The starting design is a 94-residue minibinder that lays its strand along an exposed strand of the target, an HTH LytTR-type domain-containing protein from Salinivirgaceae, while its helices rest on the neighbouring surface.

Starting binder: DEEEEEEEEENGRFRVFGRMRRKIRRLFRRLRRLRRRGEDLSEVKEDLREYLRGLSSNQRIIFRLNARNQARESNDEEDYNIMLDVLSEVDAEQ

Target: MAKDNKLGSLKMRCEYNQISVPFETIMYIESNKEYVTVHTPREKIVCNTPLRLLLYELPQNLFIQTHRNYVVAISQIEALEPSRITLINKEKVPLSKSFRKPLIDTLMEMGVIDRGF

This is the structural model for those sequences.
Amino acid sequence: MAKDNKLGSLKMRCEYNQISVPFETIMYIESNKEYVTVHTPREKIVCNTPLRLLLYELPQNLFIQTHRNYVVAISQIEALEPSRITLINKEKVPLSKSFRKPLIDTLMEMGVIDRGF
Amino acid sequence: DEEEEEEEEENGRFRVFGRMRRKIRRLFRRLRRLRRRGEDLSEVKEDLREYLRGLSSNQRIIFRLNARNQARESNDEEDYNIMLDVLSEVDAEQ
């Protein structure tokens, strides 16, 4: 193949089914104790699995944890505030104190932070 | 000392990907215009090549994802595929 456009997929076992979600469609993942909700532009996918298991399967160059209960696709971030993130679709995701510095360091290394607006 | 105070006054707010997204929007507009007129795309592709050569491998992956987000809004997969072809060429050079 002259080129490879495939970035891979998040694979989850959800009760009776295995579900595969392309990484490029994931905006963020939210945890509620025993299950997660995977947010995509088309749908919200609910799966009875803990977030900590999914963290092993999410590429660290594409996803970053912002809160003990939230993981965000880096490409979806529009703005950082002291305690929250605004996504390109205008949704807000919490940003807890202990996750803030690693997030800022990552974005700075990528050269994608623009100064204030 | 004073720099720390200024950062606190700015309330720790940062815009992310602004420049990259503006570049992508401009590229989509140029591609759409040229394709609609049946005109040559070489100059736009070369501009894109030079921009992408200045990015790291991780930055090029993020560029791809940002371009995909904008292509979904414009409903024009052909322009996105053109950008992917150029991206693949640059990735192969590295």

Binder F14 and V16 pair with the backbone of target L80 and E78. The binder's third helix crosses target I74 and M110, and its fourth lies by the target's N-terminus. All structures here are computed, and each verdict on binding comes from a prediction about the interface, not a measurement.

Each candidate is built on and compared with the parent sequence, the best design so far. Residues belong to the binder unless marked as the target's.

What happens with the replacements F17H and L65E? F17 lies against target I74 and V112, and L65 against target L7, E24 and S75.

Prediction: The calculation disfavors the pair, so the parent sequence stands. H17 keeps its contacts and adds a hydrogen bond to the backbone of target I74, while E65 loses target E24. A carboxylate may sit poorly near that acidic residue, though either replacement could be responsible.

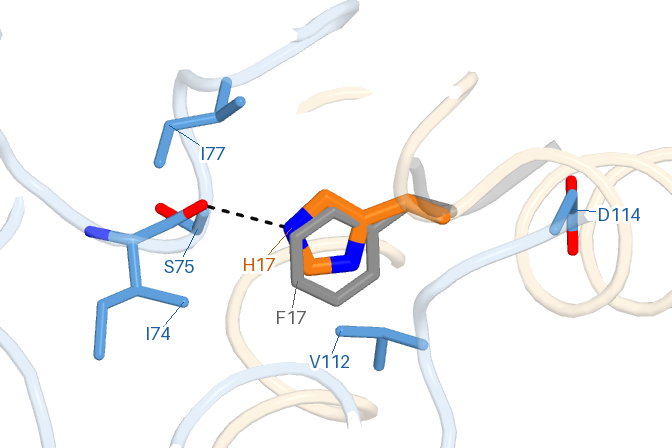
F17H beside target I74, S75 and V112, with the old side chain gray, the new one orange and target residues blue. Here and below, any dashes link polar atoms that lie close in one sampled model; the discussion ignores those that don't recur across predictions.

How does the strand respond to F14Q and V16M? F14 touches target L80 and I113, while V16 nestles among target I77, E78, L107 and V112.

Prediction: Computed affinity is about level, and neither is kept. Both new side chains reach target F117, and M16 also meets target I77, L80 and L107. Their preserved backbone pairing and a still nonpolar position 16 probably explain the tolerance.

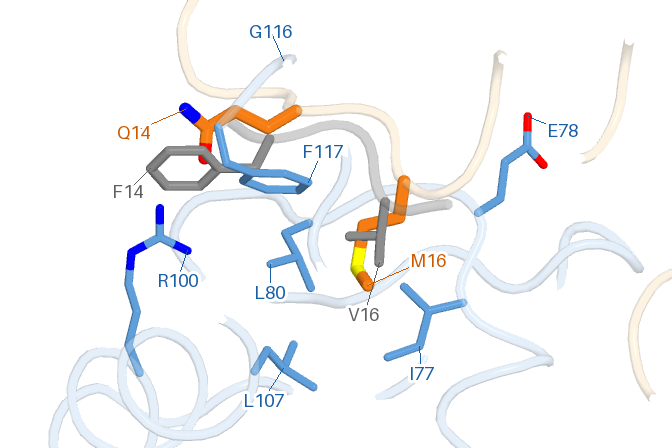
V16M and F14Q with target I77, E78, L80, L107 and F117.

What about E7G, in a loop, and E77Y, in the fourth helix? Neither glutamate has a lasting contact with the target.

Prediction: Modelled affinity increases, and both enter the parent sequence. G7 stays free, but Y77 settles against target M1 and A2, and R72 now meets target P41. Added ring packing is the likelier cause, although the two replacements are not separated.

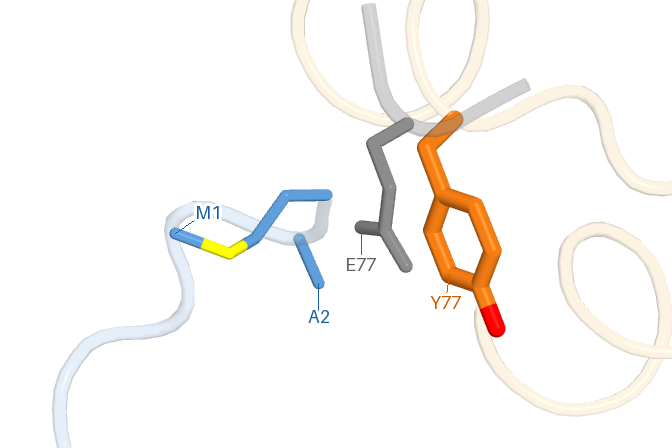
E77Y with target M1 and A2.

Where do R15L and L84F lead? On the strand, R15 forms a salt bridge with target E78 and a backbone hydrogen bond with target D114. In the fourth helix, L84 touches target K3 and D4.

Prediction: Expected affinity decreases, and the pair is dropped. F84 adds target N5, but L15 loses both bonds, and F14 no longer leans on target L80 and I113. Together these losses suggest a loosened strand.

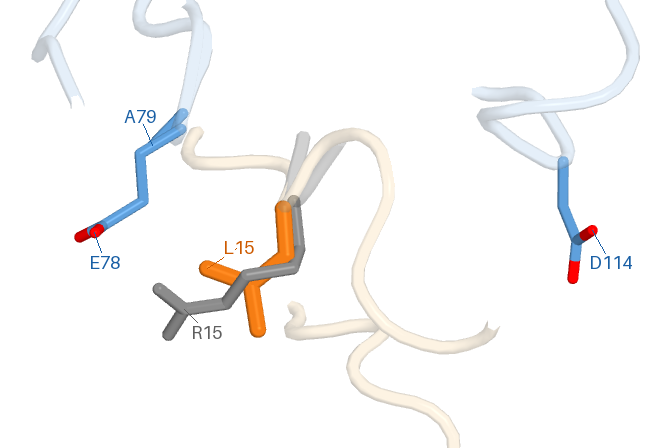
R15L with target E78, A79 and D114.

What follows from N58Q and I62M in the third helix? N58 hydrogen-bonds to target N61, and I62 touches target M110.

Prediction: This candidate is favored by the calculation and becomes the parent sequence. Q58 bonds to both backbone and side chain of target N61 and reaches target M110, while M62 spans target I74, S75 and M110. Greater reach at one or both positions plausibly fills the interface better.

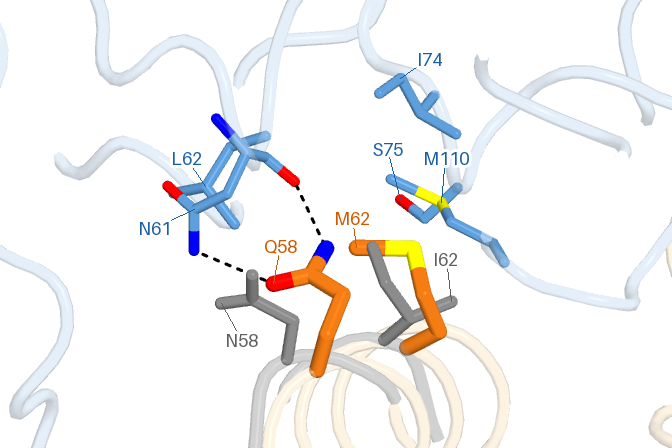
I62M and N58Q with target N61, I74, S75 and M110.

How do G12Y and Y80F fare? The loop backbone at G12 bonds to target R100, and Y80, in the fourth helix, touches target A2.

Prediction: Little changes, and the parent sequence stays. Y12 trades the bond for contact with target E81 and P82, while F80 loses its hold. Gains and losses may cancel.

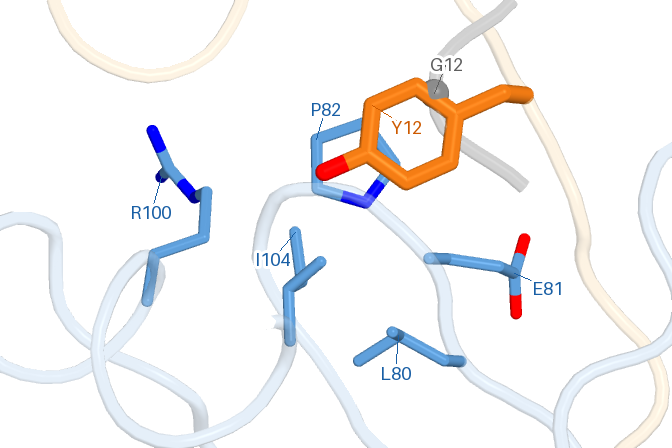
G12Y with target E81, P82 and R100.

What if the third helix takes R64Q and R68L? R64 only grazes target D4, N5 and K6, whereas R68 rests on target E24 and bonds to its backbone.

Prediction: The calculation has no real preference, so neither is adopted. Q64 remains peripheral, and L68 touches target E24 without the bond, which apparently contributes little.

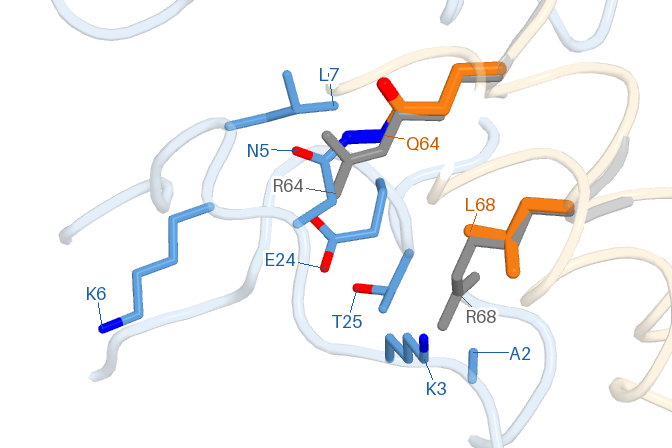
R68L and R64Q with target N5, L7 and E24.

What do G12K and Q59M do? G12 has its bond to target R100, and Q59, in the third helix, bonds to the backbone of target M110.

Prediction: Modelled affinity holds steady, and both are set aside. The two bonds disappear and Q58 and M62 lose some packing, but M59 lies against target M110 and V112, perhaps compensating.

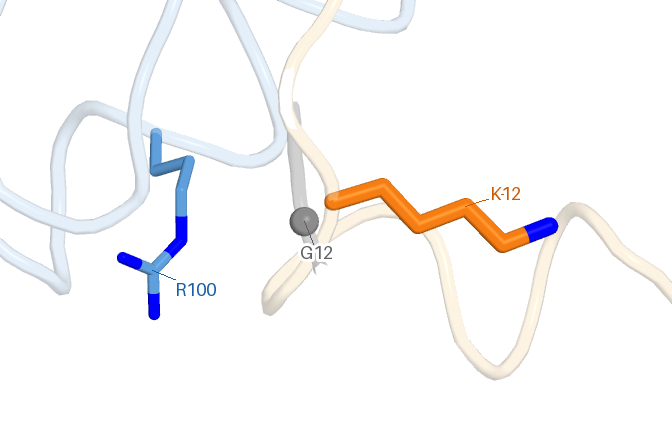
G12K with target R100.

And E10D with I61M? Loop residue E10 has no regular partner, and I61, in the third helix, just brushes target N61 and L62.

Prediction: The result is roughly a tie, leaving the parent sequence in place. D10 stays free. M61 reaches target L7 and L62 as L65 loses target L7, so packing may simply be redistributed.

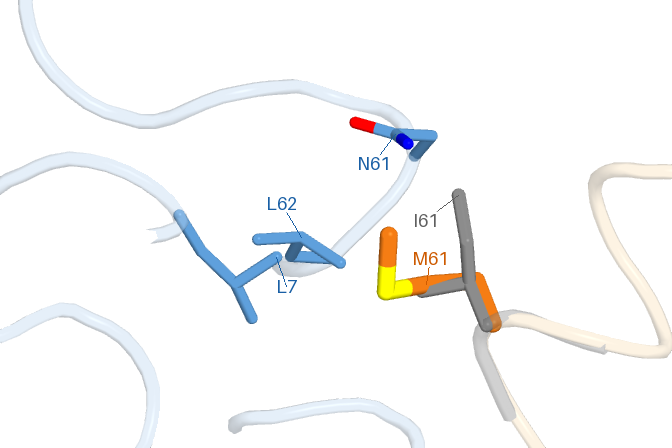
I61M with target L7, N61 and L62.

What comes of E4L and N81I? Loop residue E4 makes no lasting contact, while N81, in the fourth helix, bonds to the backbone of target K3.

Prediction: Expected affinity scarcely moves, and neither is retained. Neither new side chain engages the target, but R64 takes up a bond to the backbone of target K3, possibly covering the loss.

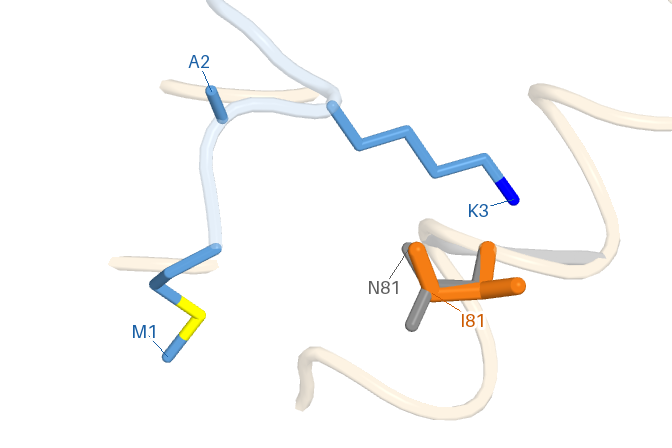
N81I with target M1, A2 and K3.

How would F14Y and R64Y compare? F14 sits on target L80 and I113, and R64 skims target D4, N5 and K6.

Prediction: They are neither favored nor disfavored, and the parent sequence remains. Y14 adds target I104, while Y64 meets target K6 and L7 and hydrogen-bonds to target E24. These extra contacts do not explain the flat result.

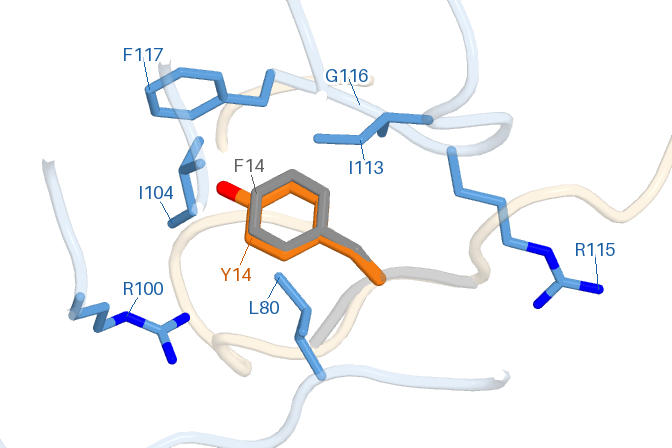
F14Y with target L80, I104 and I113.

What is the effect of R13W and R64D? R13, just before the strand, leans on target E81, and R64 lies loosely by the target's N-terminal loop.

Prediction: Computed affinity is much the same, so nothing carries forward. W13 adds target A79 and D64 bonds to target N5, while G12 loses its bond to target R100. Charge at position 64 seems to matter little.

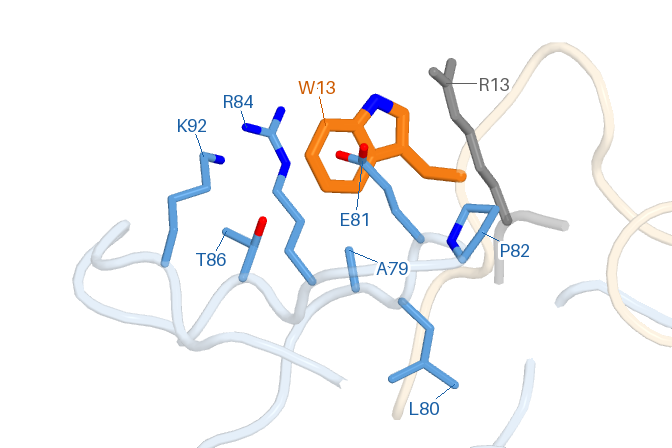
R13W with target A79, E81 and P82.

What about G12M and R64M? G12 bonds through its backbone to target R100, and R64 has only glancing contacts.

Prediction: The candidate draws about even and is not adopted. M12 gives up the bond, and M64 rests on target N5 and L7. Both positions are probably marginal to the interface.

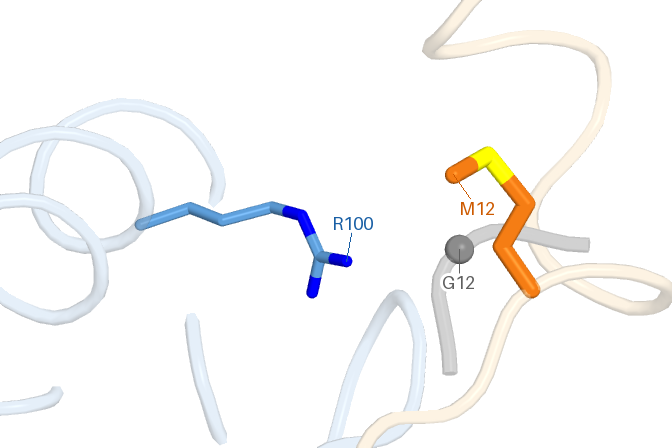
G12M with target R100.

Where do E10P and R68L leave the design? E10 is unengaged, and R68 bonds to the backbone of target E24.

Prediction: There is no appreciable shift, and the parent sequence stands. P10 makes no lasting contact, L68 still touches target E24, and R72 takes over the bond. Arginine appears dispensable at position 68.

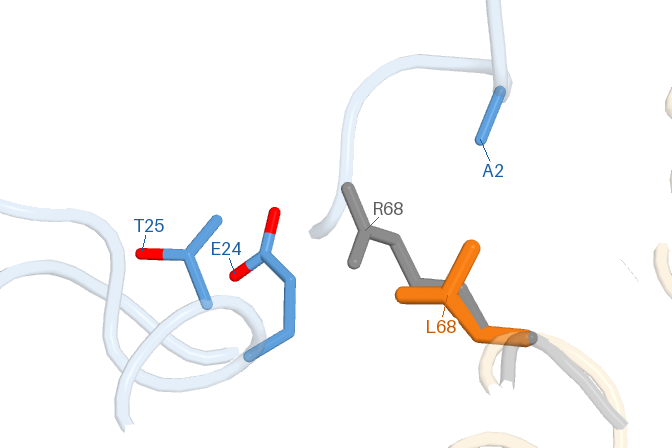
R68L with target A2, E24 and T25.

What should we expect from E4R and Y77F? E4 has no regular partner, while Y77 covers target M1 and A2.

Prediction: Modelled affinity is essentially unchanged, and neither is kept. R4 stays free and F77 covers the same residues, suggesting that this contact needs no hydroxyl.

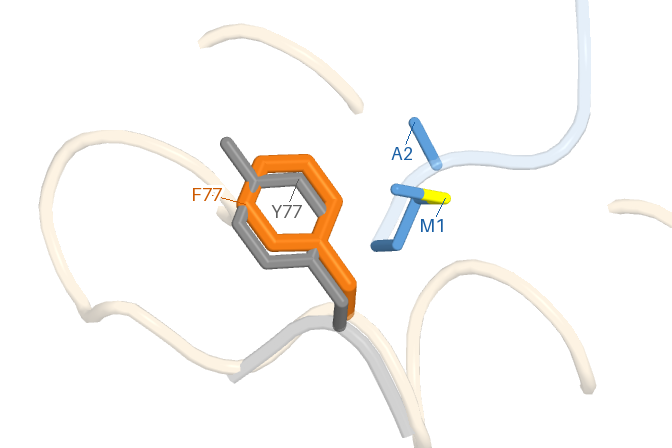
Y77F with target M1 and A2.

How do V16E and R21K play out? V16 pairs with target E78 and sits among target I77, L80, L107 and V112. R21, in the first helix, bonds to the backbone of target S75 and I77.

Prediction: Expected affinity decreases sharply, and the pair is discarded. The binder shifts, E16 ends up beside the like charge of target D114, and positions 14 and 16 lose their strand pairing. K21 retains only the bond to target I77. Since methionine is tolerated at position 16, the likely cause is a charge entering a nonpolar site, though R21K may contribute.

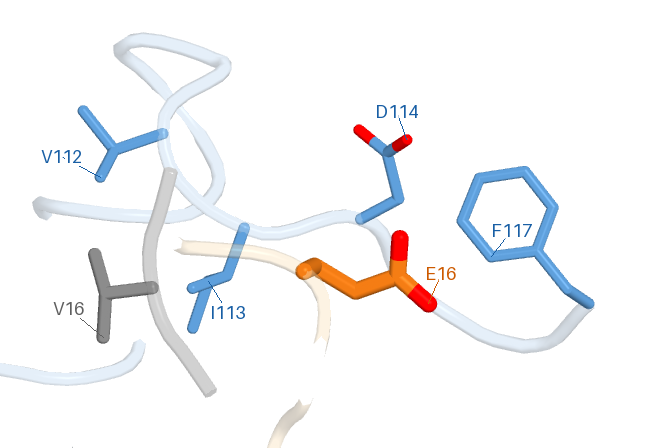
V16E, with the old binder laid onto the new pose, beside target V112, I113, D114 and F117.

The best design overall carries E7G, N58Q, I62M and E77Y, and the calculation favors it over the start by a large margin.

Final binder: DEEEEEGEEENGRFRVFGRMRRKIRRLFRRLRRLRRRGEDLSEVKEDLREYLRGLSSQQRIMFRLNARNQARESNDYEDYNIMLDVLSEVDAEQ

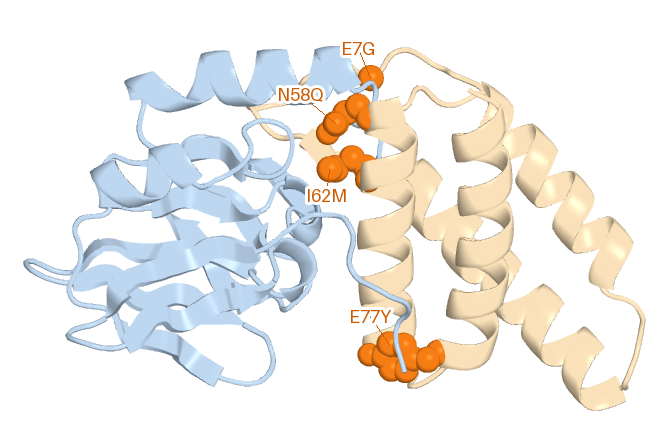
The whole final complex, with the target pale blue, the binder pale orange and side chains that differ from the start as orange spheres.

For this target, the predictions favor a binder whose residues 14 to 17 make backbone hydrogen bonds with target L80, E78, V112 and D114. They point to a nonpolar side chain at 16 and arginine at 15, with more latitude at 14. In the helices, they favor glutamine at 58 together with methionine at 62, reaching target N61, I74 and M110, and an aromatic ring at 77 against the target's N-terminus. Because the replacements come in pairs, these individual preferences are inferences.

Those tried at 4, 10, 12, 64 and 68 bring little predicted change. What the predictions advise against is F17H with L65E, R15L with L84F and, above all, V16E with R21K, which puts an acid where the strand faces the target's nonpolar patch.